# Designing a minibinder for a Psychrobacter tetratricopeptide repeat protein

Target sequence: MSTNHPIKYIISNKISMYQKNITPLIQSLLIATMLSSSLITSACSAESSNTPILSNQSTPTEIYKLGLAYYEGDSVPEDDDKAFKLFQKAADQGYAPAKHYLGIMYYEGIGVDQDYHKAFEWVQ

Starting binder: SLEEKRKYLERIRDLRDFVREVEENGDDDVDDAEREIRRRMRGLPPEHSPAMYRRLVRRVRRAAA

The two are predicted to dock like this:
């Protein structure tokens, strides 16, 4: 039975069309919003922009949970680099769940260059 | 058990590749993509799967928005 694979070509065109139409509009809206709210939030927003910073005394569990937040992108914008660094920090302190995510991140090359050897080493 | 680790990690990679295809190609059927993610995640370790599931579903929903 012949299999036609038109989905890849159709999906490719949709993504290209969406990016062209939405990206400029989203950028314009973000710029306008920041400009229009700069008077109201200049004192409050500027100080809270760096809120997700851990203390030197944070437990491995707290470090891991912050790493999860950046990995999921649920309460903060997804940031694979920060997620990797936080998981590494917790794993260095012996926290096994963080080691598991490091293995996944090395296997897929997320936030770090892909390395199957380290992926297998870290996955438990 | 090295083979089991390899199969596990390959399932993770295949799942990410599926989601990336959805993100790049803009599939309009978000509910089907979510069902496929859930289907592929069956049997994965439950203690780590919820964060991965949420990440992938969020990416699919964002691509459809």
């Amino acid at each position: 039975m012949s299999t036609n694979h038109p989905i890849k070509y159709i999906i490719s065109n949709k993504i290209s069309m969406y990016q062209k139409n939405i990206t400029p509009l989203i950028q314009s809206l973000l710029i306008a919003t920041m400009l229009s709210s700069s008077l109201i939030t200049s004192a409050c927003s500027a100080e809270s922009s760096n809120t997700p910073i851990l203390s030197n005394q944070s437990t491995p569990t707290e470090i891991y949970k912050l790493g999860l937040a950046y990995y999921e992108g649920d309460s903060v914008p997804e940031d694979d680099d920060k997620a990797f660094k936080l998981f590494q920090k917790a794993a260095d302190q012996g926290y096994a769940p963080a080691k598991h995510y490091l293995g996944i991140m090395y296997y897929e090359g997320i936030g770090v260059d892909q390395d199957y050897h380290k992926a297998f080493e870290w996955v438990q | 058990s090295l083979e089991e680790k390899r199969k596990y990690l390959e399932r993770i990679r295949d799942l990410r590749d599926f989601v990336r295809e959805v993100e790049e190609n803009g599939d309009d059927d978000v509910d089907d993509a979510e069902r496929e993610i859930r289907r592929r995640m069956r049997g994965l370790p439950p203690e780590h799967s919820p964060a991965m599931y949420r990440r992938l579903v969020r990416r699919v929903r964002r691509a459809a928005a």

All structures and binding outcomes here come from calculation, and none has been measured.

## Trial 1: R16N

Problem: Binder R16, in helix 1, forms a salt bridge with target E108, hydrogen-bonds to its backbone and touches target I110. What happens with asparagine?

Solution: The mutant is predicted to bind more tightly and becomes the baseline. N16 only rests against E108, the pose shifts, and binder A51 loses contact with target E72. The shorter side chain may permit a better overall fit, since lost contacts alone cannot explain a gain.

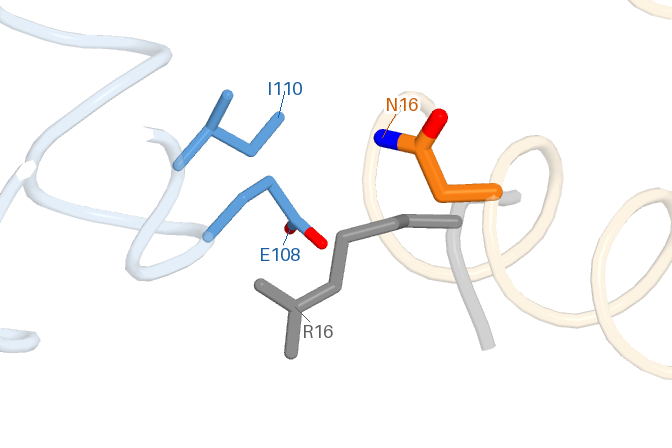
R16N near target E108 and I110, with the old side chain gray, the new one orange and target residues blue. In every panel, a dashed line is a polar contact in that particular model; the discussion ignores those that don't recur across predictions.

## Trial 2: L2H+R13N

Problem: Binder L2 lies against target F120. Binder R13 pairs with target E108 and hydrogen-bonds to target Y116 and the Y107 backbone. Does replacing both matter?

Solution: The pair is predicted to be neutral, so the baseline stays. H2 still meets F120, while N13 touches Y107 and bonds to E108 through the backbone. These contacts may offset the lost salt bridge.

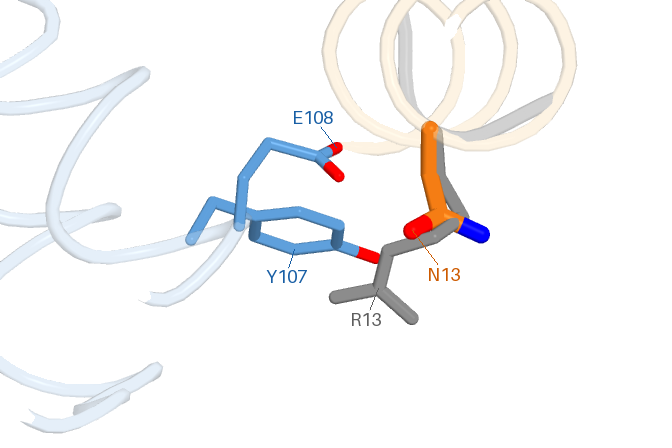
R13N beside target Y107 and E108.

## Trial 3: L9F+A51Q

Problem: Binder L9 nestles among target I104, Y107, F120 and V123. Binder A51, in helix 3, grazes target L68, Y71, E72 and Y101. How do larger residues fare?

Solution: The calculation strongly disfavors them and yields no reliable complex. Crowding is plausible, but either mutation could be responsible.

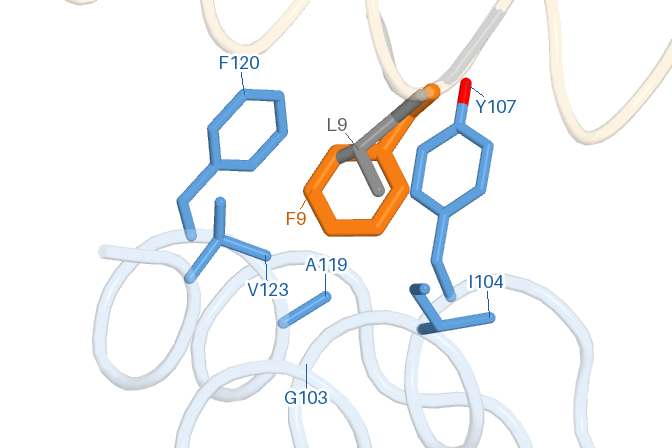
L9F among target I104, Y107, F120 and V123.

## Trial 4: H48A+M52L

Problem: In helix 3, binder H48 touches target H100 and makes a backbone hydrogen bond with target Y101. Binder M52 brushes target Y71, Y101 and I104. What do alanine and leucine do?

Solution: Predicted affinity is about the same, and neither is kept. A48 retains both contacts, probably because a backbone bond needs no particular side chain. L52 remains peripheral, while binder A51 settles against Y71 and Y101.

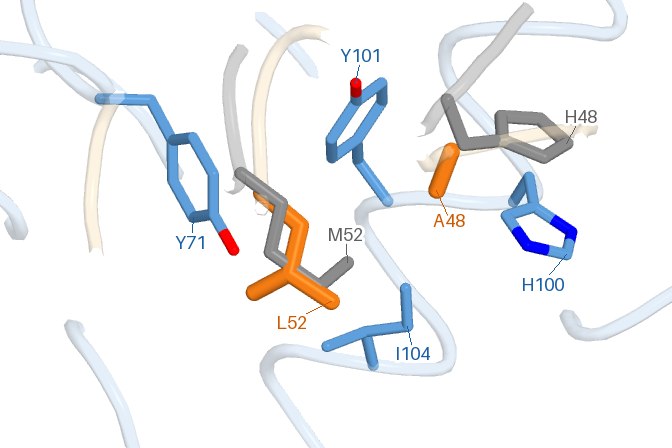
H48A+M52L near target Y71, H100, Y101 and I104.

## Trial 5: L9H+I12L

Problem: Binder L9 occupies the hydrophobic patch around target I104 and F120, and binder I12 skims target I104 and E108. How does this pair of mutations affect binding?

Solution: The mutant is far less likely to bind, by the model, which finds no convincing placement. Burying polar histidine may be costly, although I12L could contribute.

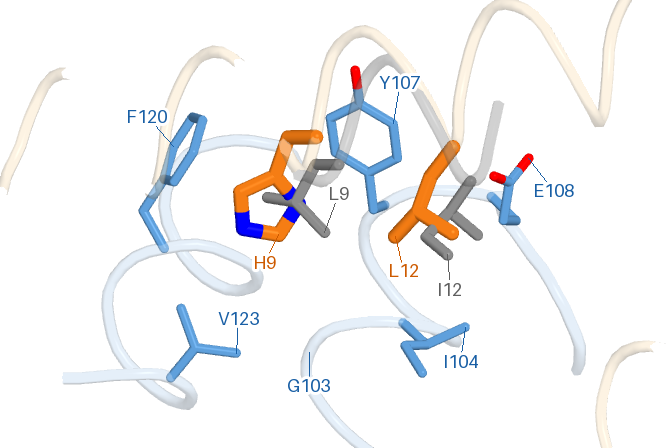
L9H+I12L facing target I104, Y107, E108 and F120.

## Trial 6: A51S+R58N

Problem: Binder A51 sits loosely by target E72. Binder R58 forms salt bridges with target E72 and D74, bonds to the E72 backbone and touches target G73. What do two uncharged polar residues bring?

Solution: Predicted affinity is higher, and both enter the baseline. S51 hydrogen-bonds to E72, and N58 keeps only the backbone bond. A small hydroxyl seems suited to this carboxylate, but neither mutation can be credited separately.

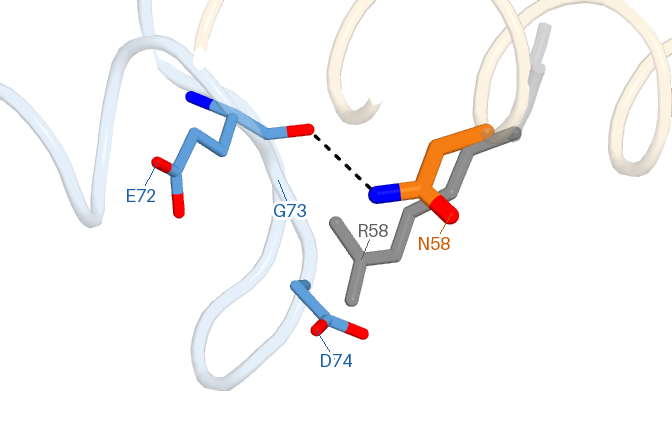
R58N beside target E72, G73 and D74.

## Trial 7: N16R

Problem: Binder N16 rests on target E108. What follows if arginine returns?

Solution: The reversal is predicted to be strongly deleterious. R16 bonds to the E108 backbone, but binder R13 loses its salt bridge to E108 and its bond to the target Y107 backbone. The two arginines may compete for one site.

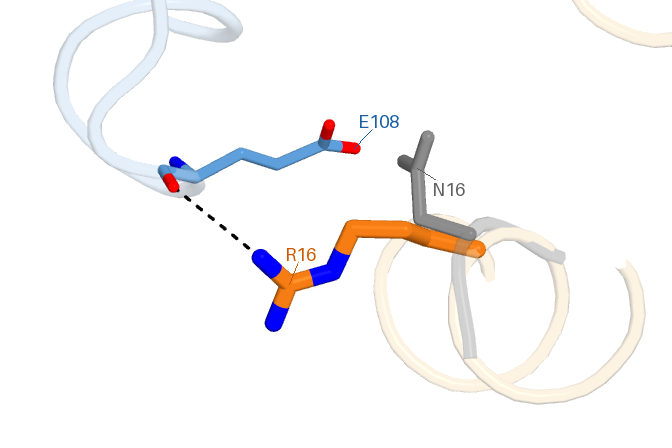
N16R next to target E108.

## Trial 8: L9F+H48S

Problem: Binder L9 contacts target I104, Y107, F120 and V123. Binder H48 now lies against target P97, H100 and Y101. How do phenylalanine and serine compare?

Solution: The mutant is predicted to bind much more weakly. F9 also reaches target G103 and A119, but the pose shifts, S48 makes only glancing contacts, and binder Y8 leaves V123. Both helices may be seated less well.

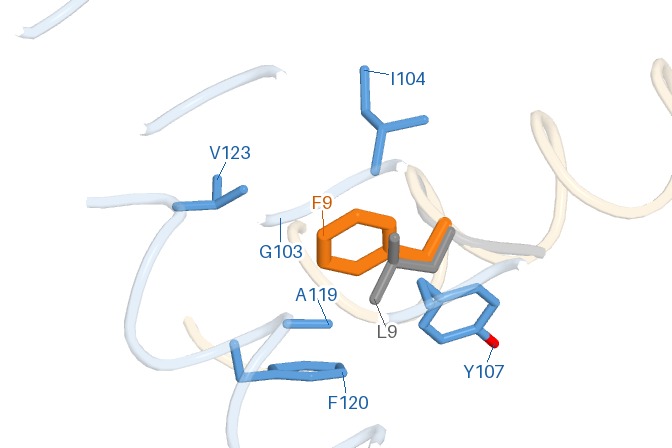
L9F near target G103, I104, Y107, A119 and F120.

## Trial 9: L9F

Problem: With binder L9 in the same patch, between target I104 and F120, what does phenylalanine do alone?

Solution: It is disfavored by the calculation, though less than in trial 8, suggesting that H48S added a penalty. F9 again reaches target G103 and A119. The pose moves, binder K5 loses its bond to the F120 backbone, and binder Y8 leaves target V123. Here the ring seems to gain contacts at its neighbors' expense.

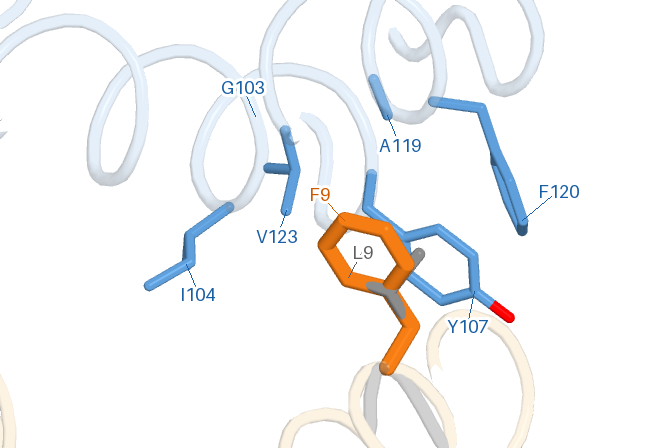
L9F amid target G103, I104, A119, F120 and V123.

## Trial 10: R55V

Problem: Binder R55, in helix 3, lies on target Y71, bonds to its backbone and forms salt bridges with target E78 and D80. What is the effect of valine?

Solution: Predicted affinity is far lower, with no dependable pose. Short, uncharged valine presumably cannot reach or neutralize the two acids.

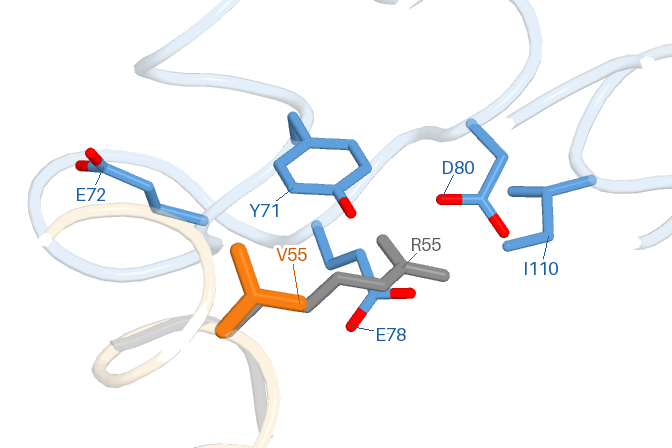
R55V near target Y71, E78 and D80.

## Trial 11: K5R+N16P

Problem: Binder K5 lies across target F120 and V123 and bonds to both backbones, while binder N16 touches target E108. How do arginine and proline perform?

Solution: The model rates binding as much less likely and settles on no clear arrangement. Proline may disrupt helix 1, but the effect of K5R cannot be separated.

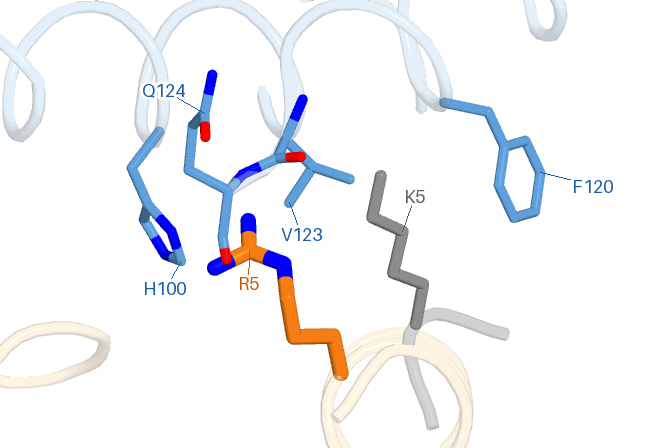
K5R beside target F120, V123 and Q124.

## Trial 12: K5F+S51K

Problem: Binder K5 bonds to the backbones of target F120 and V123, and binder S51 bonds to target E72. What changes with phenylalanine and lysine?

Solution: This pair is predicted to be severely deleterious, and no trustworthy complex emerges. Phenylalanine lacks lysine's hydrogen-bonding amine, and K51 may be too long for its site. Either could account for the result.

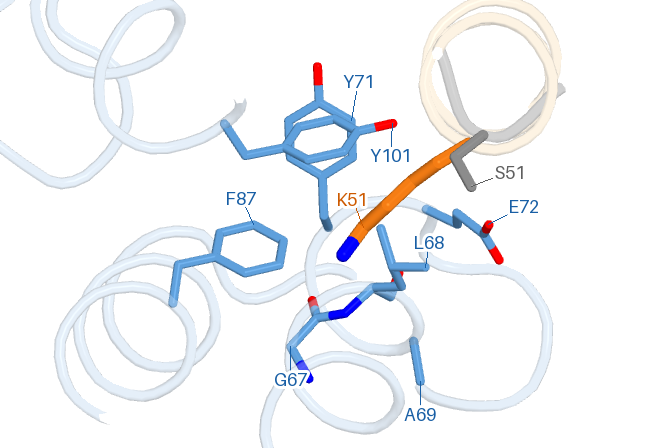
S51K near target L68, Y71, E72 and Y101.

## Trial 13: L9W

Problem: Binder L9 is surrounded by target I104, Y107, F120 and V123. How does tryptophan compare?

Solution: Binding is predicted to be far weaker, and the binder's position becomes uncertain. The double ring probably exceeds the available space.

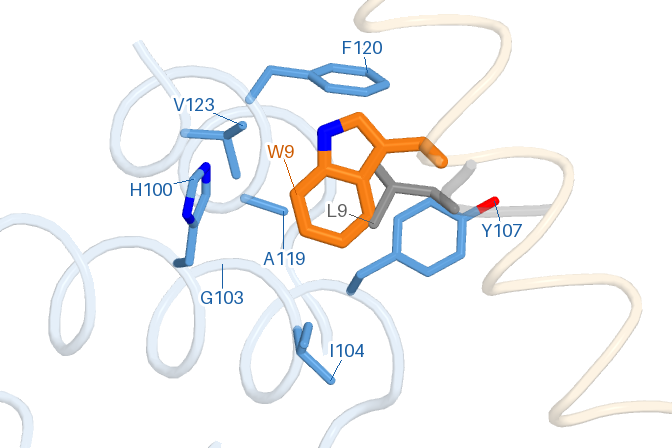
L9W among target I104, Y107, F120 and V123.

## Trial 14: R54A+R59D

Problem: Binder R54 forms a salt bridge with target E72, and binder R59 touches target E78. What happens when both positive charges go?

Solution: The calculation heavily disfavors the mutant and cannot place it with confidence. Alanine cannot form the salt bridge, and aspartate likely repels this acidic surface, though their shares are unknown.

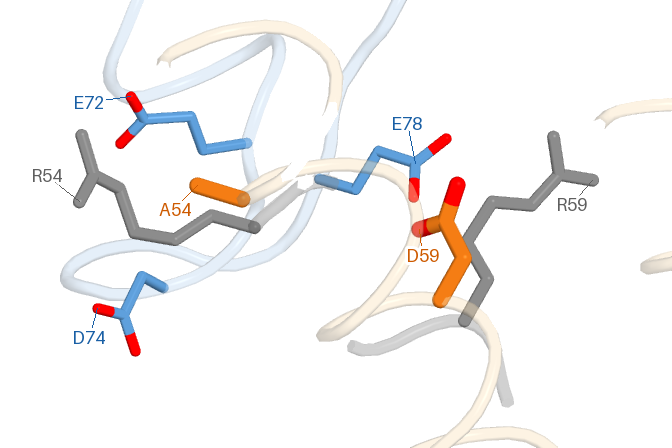
R54A+R59D facing target E72, D74 and E78.

## Trial 15: L9F+M52I

Problem: Binder L9 and M52 approach target I104 from different helices, L9 closely and M52 only lightly. What results from changing them together?

Solution: The pair is favored by the calculation and joins the baseline. F9 adds target G103 to leucine's contacts, and I52 presses against I104. Binder N16 and H48 gain hydrogen bonds to target E108 and Y101, respectively, although the two contacts lost in trial 9 go again. Since L9F alone lowered predicted affinity, M52I makes the difference, perhaps by supporting the packing around I104. M52I itself is untested without F9.

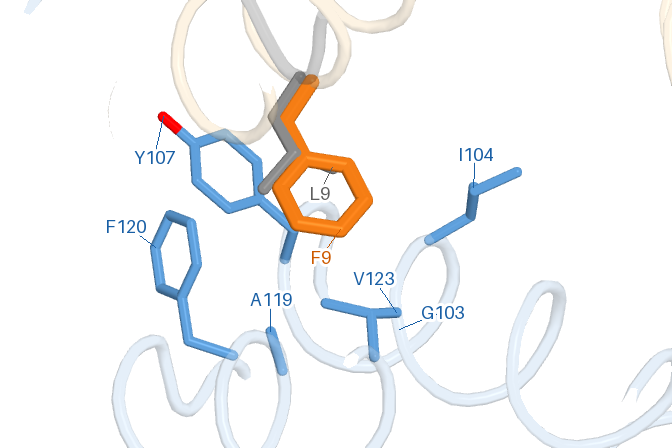
L9F with target G103, I104, Y107, F120 and V123.

## Trial 16: N16R+R55K

Problem: Binder N16 hydrogen-bonds to target E108, and binder R55 engages target Y71, E78 and D80. How does this combination fare?

Solution: Predicted affinity is lower. K55 preserves arginine's contacts and also touches target E72, but the pose shifts and R16 takes over the E108 salt bridge from binder R13. This echoes trial 7, without ruling out a cost from R55K.

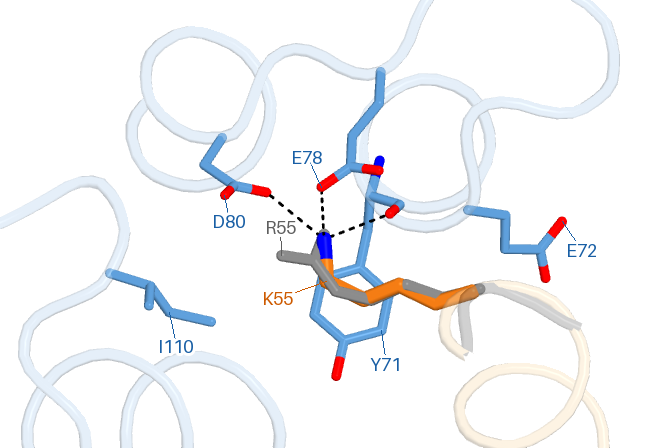
R55K beside target Y71, E72, E78 and D80.

## Trial 17: Y8D+F18Y

Problem: Binder Y8 hydrogen-bonds to target H100 and lies against it and I104. Binder F18 has no lasting target contact. What do these mutations do?

Solution: The mutant is predicted to bind far more weakly. Neither new residue holds onto the target, the pose shifts, and binder K5 and H48 lose hydrogen bonds. Removing the Y8 ring is the likelier cause, though F18Y could act through the fold.

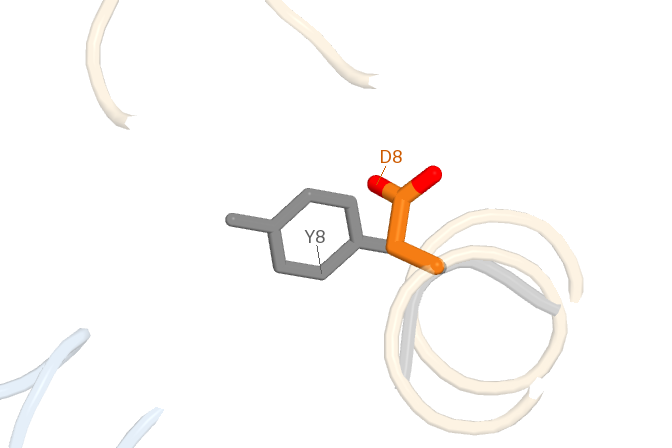
Y8D, with no target residue close enough to be drawn.

## Trial 18: D14H+R55Y

Problem: Binder D14 makes no persistent target contact, while binder R55 bridges target E78 and D80. What is expected from histidine and tyrosine?

Solution: Binding is much less likely, by the model, and no credible pose appears. As with valine, losing the charge at 55 is a plausible cause, although D14H is not tested alone.

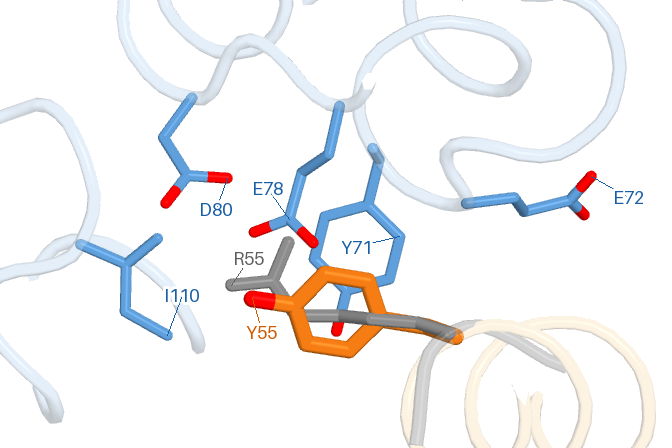
R55Y near target Y71, E78 and D80.

## What the predictions favor

The best design comes from trial 15, carries L9F+R16N+A51S+M52I+R58N, and is predicted to bind far more tightly than the starting binder.

Final binder: SLEEKRKYFERIRDLNDFVREVEENGDDDVDDAEREIRRRMRGLPPEHSPSIYRRLVNRVRRAAA

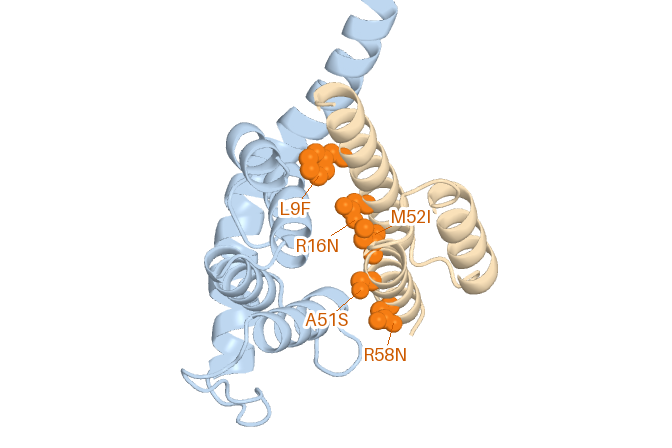
The final complex, with the target pale blue, the binder pale orange and side chains that differ from the start as orange spheres.

On helix 1, the predictions favor a hydrophobic residue at binder position 9 against target I104, Y107, F120 and V123: leucine, or phenylalanine when paired with I52. Binder K5 supplies a bond to the target V123 backbone, and binder Y8 lays a ring on target H100 and I104. Target E108 appears best served by binder R13 with a short, polar N16, although L2H+R13N is tolerated.

On helix 3, binder H48 meets target P97, H100 and Y101, and small, polar S51 bonds to target E72. The acidic stretch of target E72, E78 and D80 suits positive side chains, above all binder R55, supported by R54, R59 and R62. Position 58 can be uncharged, at least alongside S51.

The predictions argue against tryptophan at binder position 9, arginine at 16 and loss of the charge at 55. Evidence from paired mutations also cautions against histidine at 9, proline at 16, long side chains at 51, serine at 48, aspartate at 8 or 59, and replacing K5.